Target, an anti-sigma factor antagonist from Jatrophihabitans (possibly one domain of it): MTLVQTLARTTSHDAWRAAVALEGELDIANADEVRAVLVDHLDAGRRVLRVDASGVTFADAAALGMLVDAHQRCRERHGTMILVGSSARLRRTIALAGLDTVLLVDTAA
Binder, the starting nanobody: QVQLQESGGGLVQAGGSLRLSCAASGRTSSLFWIGWFRQAPGKEREFVATVILRKDITVYADFVKGRFTLSRDNAKNMVYLQMNSLKPEDTAVYYCGAQSISGRYDEDKEADYWGQGTQVTVSS

Predicted structure:
């Protein structure tokens, strides 16, 4: 069975940071898998997660909750998660949910 | 196009303090992060602390445990590492490193630009 879902793919990493690309629709069906990829980097000792959201076409409440949870886990370990490349639609969704003060969002490519 | 010059290293007794400086020159407005790394003899270079410039967020390696503080002076293009409660195991050459906004992260290349390093020696 072929499913259309978000692929969370690590595009690079070293000892203190990782870059992860997200593609597709973020929702309850894939939120746990995406969170696991991000948390695995934190467990490996990485403290800066650059999450490229340029391929994200949709995010629901479960997906936003997952991103907030990942952000909080980064902060607990004295690191940060930066969401880059997000579309205007995704940024609007984040803002309407009141999460633009929680998620560190950077529009730089 | 960016040049980094470290200073402030020296010999200090355990428990003492040093302040390292990194002077950045050239096209510094293109930098994404600037930070400190160190390399002890016979060991791989390891991350110490960095600042993500657009967000002004500082990240520290776990071994720092609040002993080091990274700060900066944007007007002077200076980044500082205040090192307190120094231990002999902090003995290393300390390097300033930086990466541009357009630079590609890559496991074989920790930074786009490196300084020449400054020696810190902590005697017991």
Every structure and every effect on binding described here is computed, not measured; residues are numbered sequentially along each chain.

The first design carries two edits to the binder, I52M in CDR2 and Y105I in CDR3. In terms of binding the target, the pair is predicted to make the binder far inferior to the baseline, which here is the starting nanobody. In the baseline, I52 rests against the target's I82, a strand residue, while Y105 only grazes S12 on another strand. With both edits in place, the model no longer settles on a placement for either side chain. M52 is still hydrophobic, so loss of greasiness is not an obvious explanation, and the contacts do not show which edit does the damage. The baseline stays as it was.

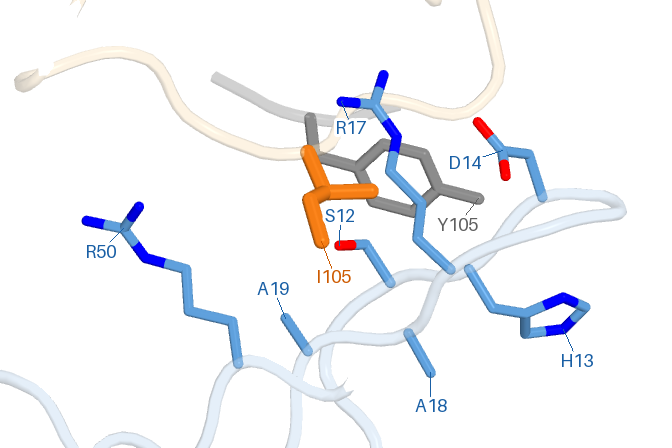
Close-up of Y105I near target residues S12, H13, R17 and R50, with the old side chain in gray, the new one in orange and the target in blue. Here and below, any dashes link polar atoms that lie close in one sampled model; the text follows the consensus of the predictions, so the two can differ.

The next design makes three edits: I52V in CDR2, with Y105R and E107I in CDR3. In terms of binding, the trio is predicted to be a large step backward from the baseline. I52 loses its settled place against the target's I82, and Y105 its light touch on S12. E107 had no steady partner on the target to begin with, and I107 finds no reliable one. One plausible factor is charge: R105 arrives in a neighborhood that includes the target's own R17. With three edits at once, that remains a guess, and none of them is kept.

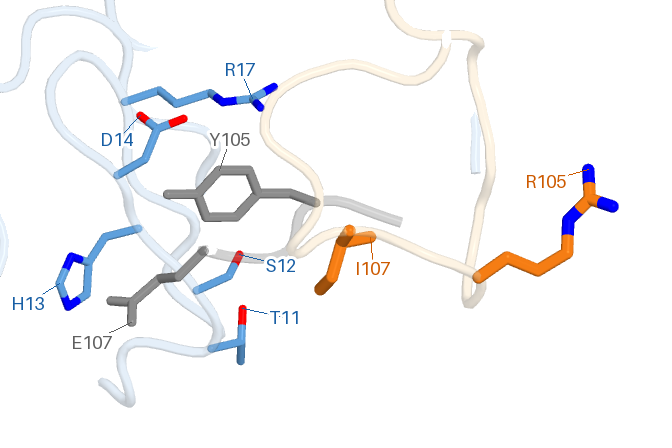
Close-up of Y105R and E107I, laid onto the earlier design's pose, near target residues T11, S12, H13, D14 and R17.

Now pair T50Q in CDR2 with Y105T in CDR3. For the notebook: T50Q plus Y105T, set against the baseline, is predicted to be far worse. T50 is a small residue lying against the target's W16, a loop residue that several binder side chains share. Glutamine is longer and more polar, which may suit that shared spot poorly. Y105T also removes an aromatic ring near S12. Neither new side chain has a dependable modelled position, and the pair cannot tell us how to divide the blame. The baseline is unchanged.

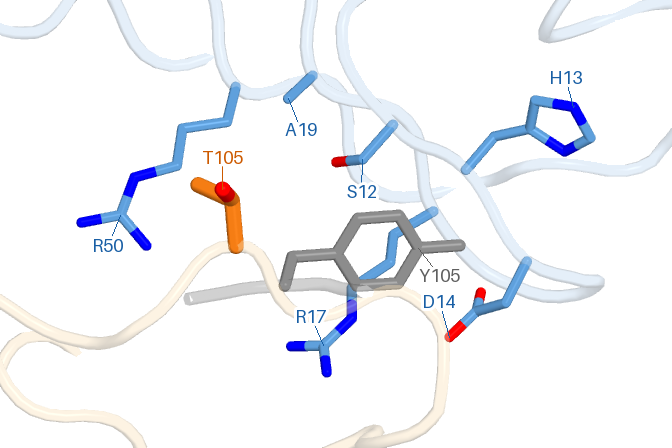
Close-up of Y105T near target residues S12, H13, D14, R17, A19 and R50.

The next design combines I52A in CDR2 with Y105F in CDR3. Binding after these two edits is predicted to be worse than that of the baseline, a plain loss rather than a large one. I52A trims the side chain that meets the target's I82, so lost hydrophobic bulk is a reasonable suspect. Y105F is a gentler change: it keeps the ring and drops only the hydroxyl. The model is unsure of both new side chains, so the split between them stays open. Neither edit goes forward.

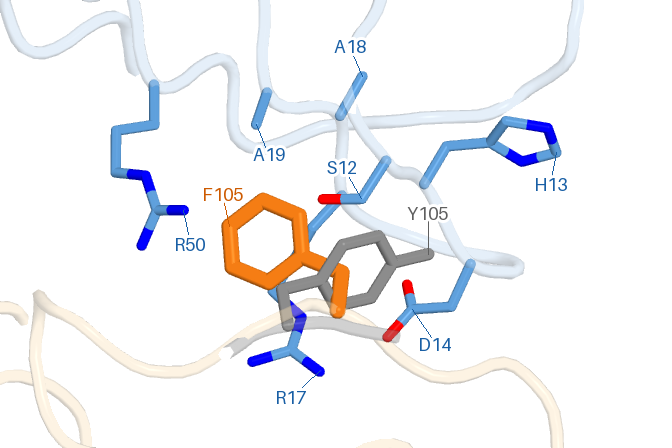
Close-up of Y105F near target residues S12, H13, D14, R17, A18, A19 and R50.

The next design has a single edit, T50Q, which lets us look at this CDR2 position by itself. In terms of binding the target, T50Q is predicted to make the binder far inferior to the baseline. Threonine's contact with the target's W16 is no longer modelled reliably. The likely reading is that a small side chain fits beside this tryptophan and a longer, more polar one does not. It also means that T50Q alone is enough to account for a large predicted loss in the earlier pair with Y105T. Threonine stays at position 50.

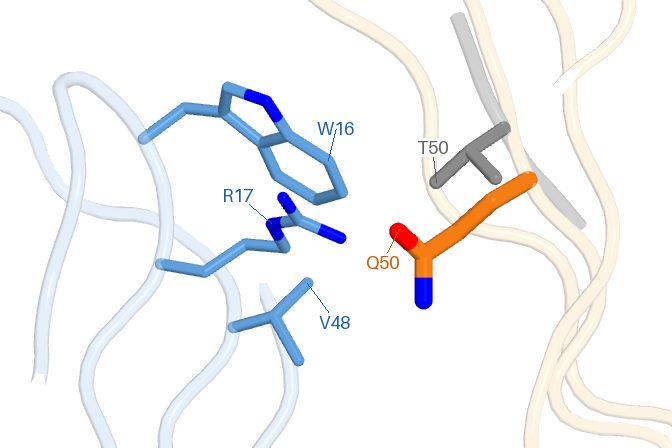
Close-up of T50Q near target residues W16, R17 and V48.

Next come V59M, at the end of CDR2, and Q99L, at the start of CDR3. In terms of binding, the two together are predicted to be a large step backward from the baseline. V59 sits against the target's R47 and V48, and Q99 hydrogen-bonds to R17. Leucine cannot make a side-chain hydrogen bond, so Q99L probably leaves the polar R17 without that partner. V59M trades a compact side chain for a longer, more flexible one. Neither replacement is placed with any certainty, and the two effects cannot be separated. Both are dropped.

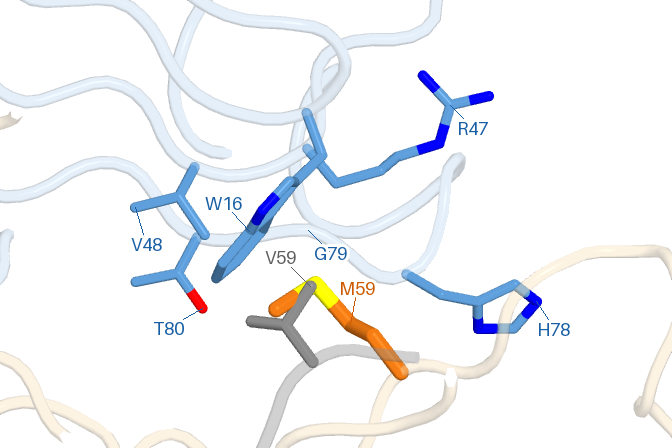
Close-up of V59M near target residues W16, R47, V48, H78, G79 and T80.

Two CDR3 edits follow, Y105R and E110T. For the notebook: Y105R plus E110T, set against the baseline, is predicted to be far worse. In the baseline, Y105 makes slight contact with the target's S12, and the backbone of E110 hydrogen-bonds to R17. Both edits move this part of the binder toward positive charge, one by adding it and one by removing a negative charge, and the target already presents R17 here. Repulsion is therefore a fair inference, though not a proven one. The model gives neither residue a firm position, and the baseline stands.

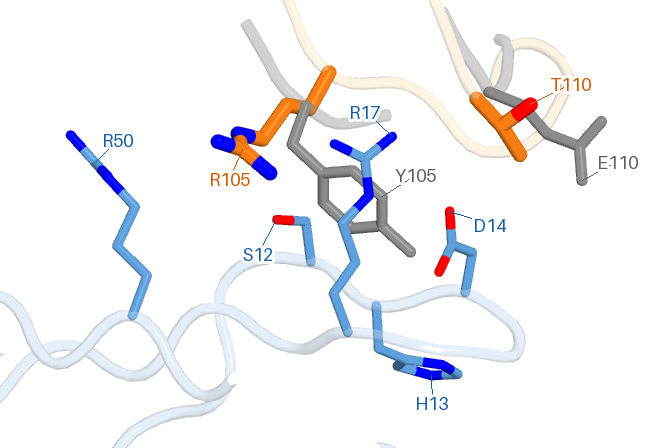
Close-up of Y105R and E110T, laid onto the earlier design's pose, near target residues S12, H13, D14, R17 and R50.

The next design changes one CDR3 residue, E107N. Binding after this edit is predicted to be on par with that of the baseline. E107 has no steady contact with the target, and N107 gains only a glancing one with S12. Asparagine is polar but uncharged, so the result suggests that the negative charge at 107 matters little here. With no gain to justify it, the edit is not adopted, and E107 remains.

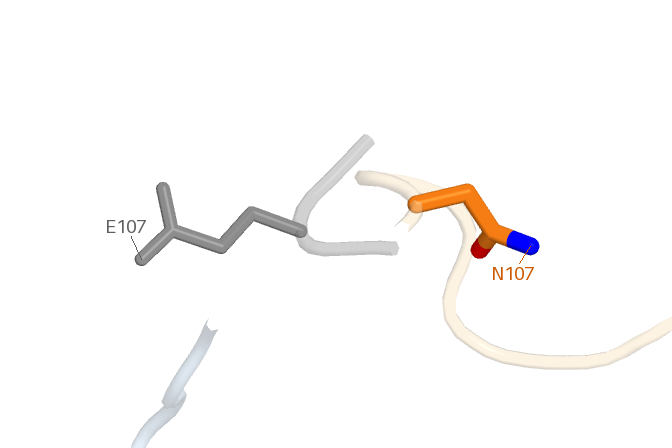
Close-up of E107N, with the old binder laid onto the new pose and no target residue close enough to be drawn.

Y105G, again a single edit, removes the whole side chain at this CDR3 position. In terms of binding the target, Y105G is predicted to make the binder inferior to the baseline, by a plain margin. The tyrosine's contact with the target's S12 is slight, yet losing it seems to cost something. Glycine offers no side chain to touch the target and also makes a loop more flexible; either could contribute. The tyrosine stays.

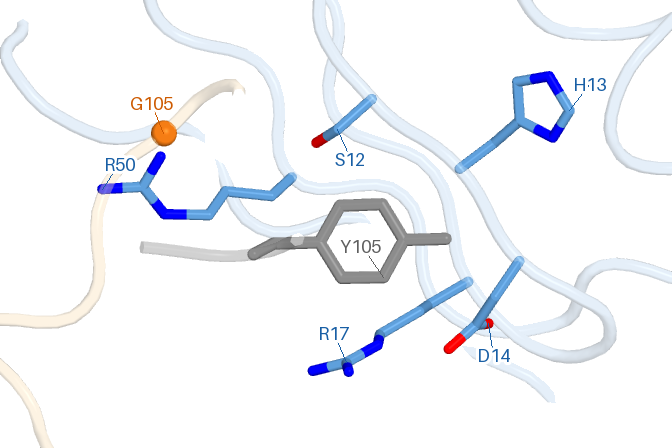
Close-up of Y105G, laid onto the earlier design's pose, near target residues S12, H13, D14, R17 and R50.

The next design joins I57L in CDR2 to Y105R in CDR3. In terms of binding, the pair is predicted to be a large step backward from the baseline. I57 lies against T80 and L104, both on strands of the target. Leucine is just as hydrophobic but branches at a different point, so a change of shape may matter more than a change of polarity. Y105R again brings positive charge near the target's R17. Neither new side chain is confidently placed, so responsibility stays shared, and neither edit is kept.

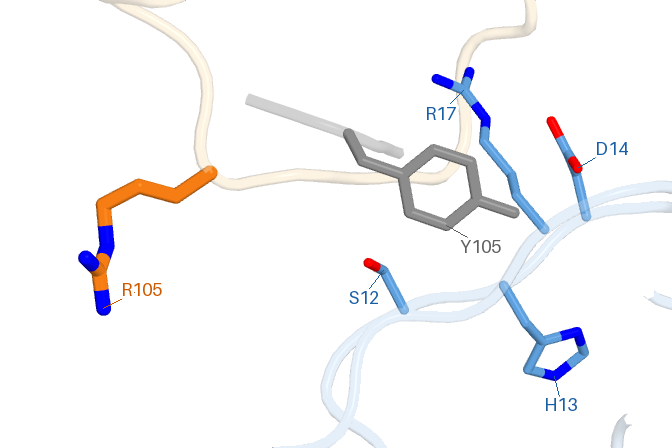
Close-up of Y105R, laid onto the earlier design's pose, near target residues S12, H13, D14 and R17.

E110M is the only edit in the next design, late in CDR3. For the notebook: E110M, set against the baseline, is predicted to be far worse. This one deserves care. The recorded hydrogen bond to the target's R17 comes from E110's backbone, which methionine also has, so the contact list alone does not explain the size of the loss. What we can say is that the bond is no longer modelled reliably once the glutamate is gone. E110 stays.

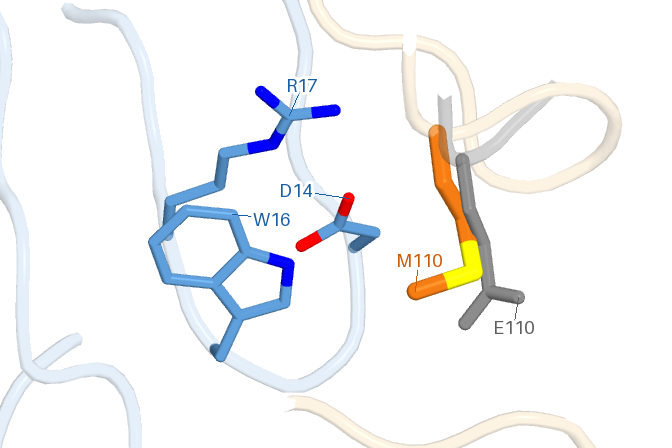
Close-up of E110M near target residues D14, W16 and R17.

Three edits come next: W33V in CDR1, with Y105D and E107S in CDR3. Binding after this trio is predicted to be far worse than that of the baseline. W33 is a broad aromatic side chain lying against the target's W16 and R17, and valine covers much less surface, so W33V is a natural suspect. Y105D also swaps a ring for a small charged group near S12. E107S starts from a residue with no steady contact. All three new side chains are left uncertain by the model, and no single edit can be blamed. The baseline is retained.

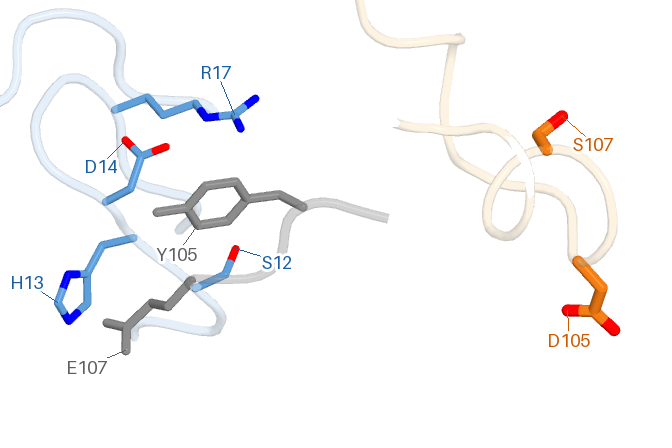
Close-up of Y105D and E107S, laid onto the earlier design's pose, near target residues S12, H13, D14 and R17.

The next design carries I57V in CDR2, with I101V and Y105K in CDR3. In terms of binding the target, the three edits are predicted to make the binder far inferior to the baseline. I57V is a mild trim of a side chain that meets the target's T80 and L104, and I101 has no steady target contact to lose. Y105K is the most drastic change in chemistry, replacing a ring with a positive charge near R17. That makes it a suspect, not a culprit, since the edits were never separated here. None is carried forward.

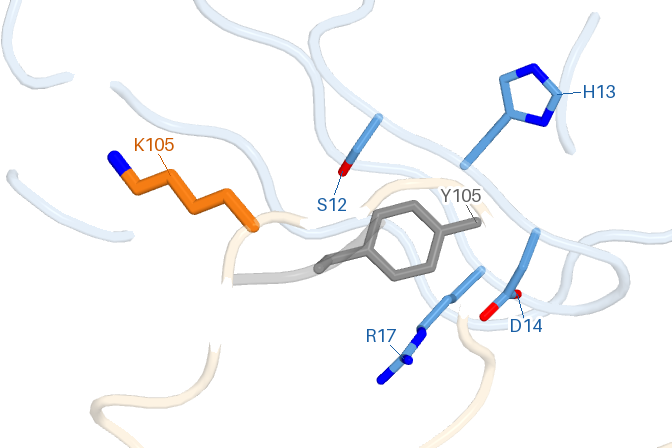
Close-up of Y105K near target residues S12, H13, D14 and R17.

Next, R54S in CDR2 is paired with Y105E in CDR3. In terms of binding, the pair is predicted to be a large step backward from the baseline. R54 forms a salt bridge with the target's D106, and serine has no charge with which to replace it. That lost attraction is the clearest likely cost, although Y105E also removes the aromatic ring near S12 and may add to it. The model settles on no position for either new residue. R54 and Y105 both stay.

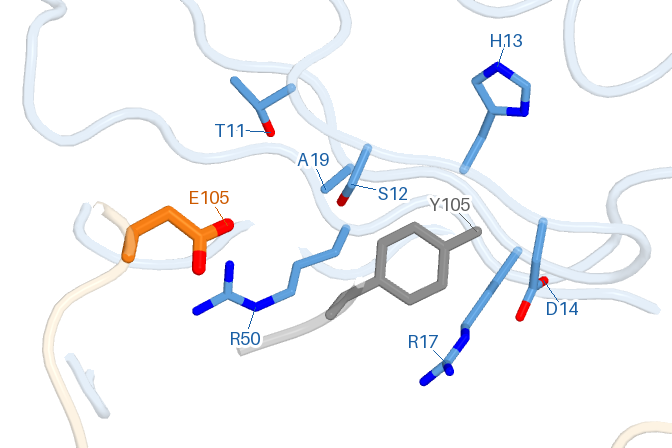
Close-up of Y105E, laid onto the earlier design's pose, near target residues T11, S12, H13, D14, R17, A19 and R50.

The next design makes three edits: K55E in CDR2, with Y105F and E107F in CDR3. For the notebook: K55E plus Y105F plus E107F, set against the baseline, is predicted to be better. The old K55 side chain hydrogen-bonded to the backbone of the target's V105 and lay against D106; E55 touches L104 instead. F105 now reaches R50 and V84, and F107, where E107 had no steady partner, covers S12, H13, R17, A18 and A19. The backbone of Y60 also gains a hydrogen bond to the backbone of H78, while I52 gives up its contact with I82. The added aromatic surface in CDR3 probably helps, but the trio does not isolate it. All three edits enter the baseline.

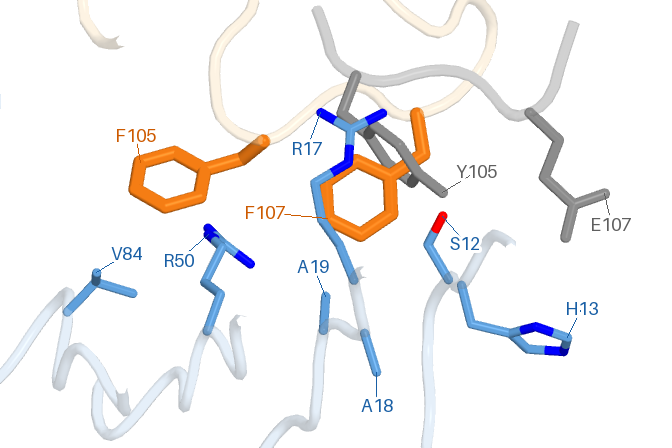
Close-up of Y105F and E107F, with the old binder laid onto the new pose, near target residues S12, H13, R17, A18, A19, R50 and V84.

On top of those, the next design adds F32E in CDR1 and I57V in CDR2. Binding after these two edits is predicted to be better than that of the baseline. F32 had rested on the target's I82; E32 instead forms a salt bridge with R50, an attraction between opposite charges that may well favor the edit. V57 keeps the contact with T80 but gives up the one with L104. Elsewhere, W33 touches R17, I52 moves onto V48, and R54 reaches A108. I57V is evidently tolerable in this setting, though its own effect is unknown. Both edits join the baseline.

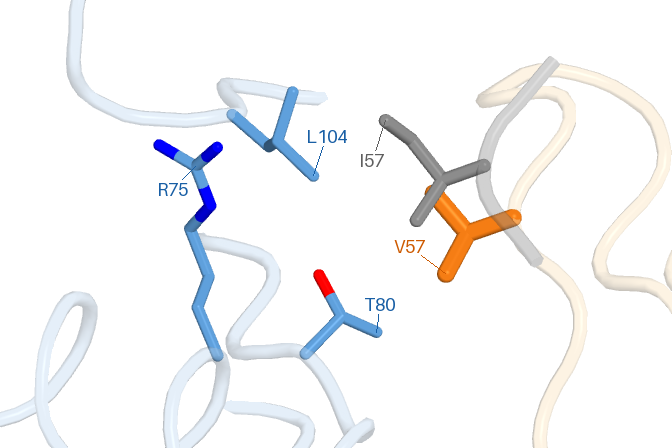
Close-up of I57V near target residues R75, T80 and L104.

The next design adds one edit, D112Y, near the end of CDR3. In terms of binding the target, D112Y is predicted to make the binder far superior to the baseline. D112 had no steady contact with the target, whereas Y112 hydrogen-bonds to R17. Around it, F47 now also touches R47, and the side chain of Y60 meets H78. Because this edit stands alone, the predicted gain belongs to it, and a larger side chain that can reach R17 is a plausible reason. D112Y is carried forward.

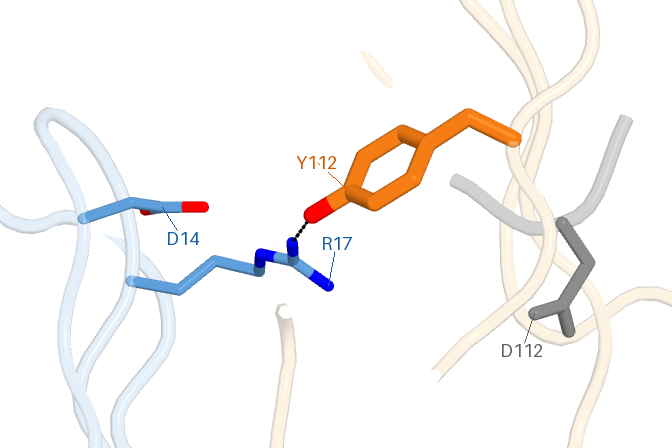
Close-up of D112Y near target residues D14 and R17.

That last design is the overall best, predicted to bind far better than the starting nanobody. It carries F32E, K55E, I57V, Y105F, E107F and D112Y: QVQLQESGGGLVQAGGSLRLSCAASGRTSSLEWIGWFRQAPGKEREFVATVILREDVTVYADFVKGRFTLSRDNAKNMVYLQMNSLKPEDTAVYYCGAQSISGRFDFDKEAYYWGQGTQVTVSS

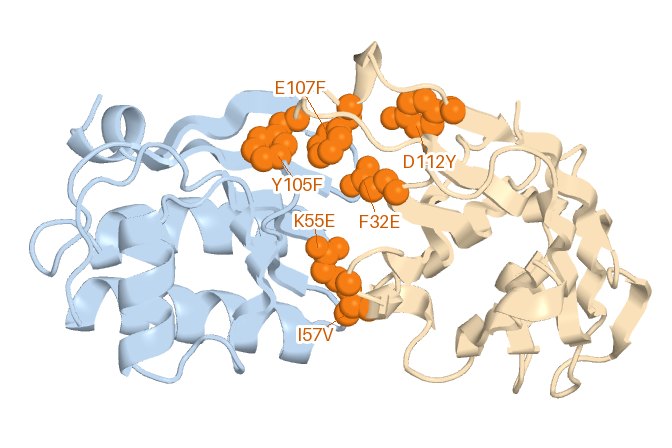
The whole final complex, with the target in pale blue, the binder in pale orange and the side chains that differ from the start as orange spheres.

What, then, do the predictions favor against this target? First, a hydrophobic and aromatic patch around the target's W16. W33, F37 and F47 supply the rings, with I52 beside them and the small T50 fitting in. T50Q, tested alone, is a clear warning against a longer polar side chain there. I52 fared poorly as M, V or A, but always alongside a change at 105.

Second, partners for the target's basic residues. E32 pairs with R17 and R50, D62 pairs with R47, and Q99 and Y112 hydrogen-bond to R17. On the other side, R54 answers the acidic D106, and its loss came with a large predicted penalty, though in company with Y105E. E55 sits near D106 with the same charge, so it is a possible weak spot in the best design; K55E was never tested alone.

Third, aromatic side chains in the middle of CDR3. F107 covers S12, H13, R17, A18 and A19, and F105 reaches D52 and V84. Phenylalanine at 105 also appeared in a losing pair, so it is no guarantee. Glycine there is predicted to be worse by itself, and every design with a charged residue at 105 did far worse, always with other edits present.

Finally, keep compact hydrophobic residues at 57 and 59, where V57 and V59 meet T80 and its neighbors, and leave E110 alone: E110M by itself is predicted to be very costly, for reasons the contacts do not reveal.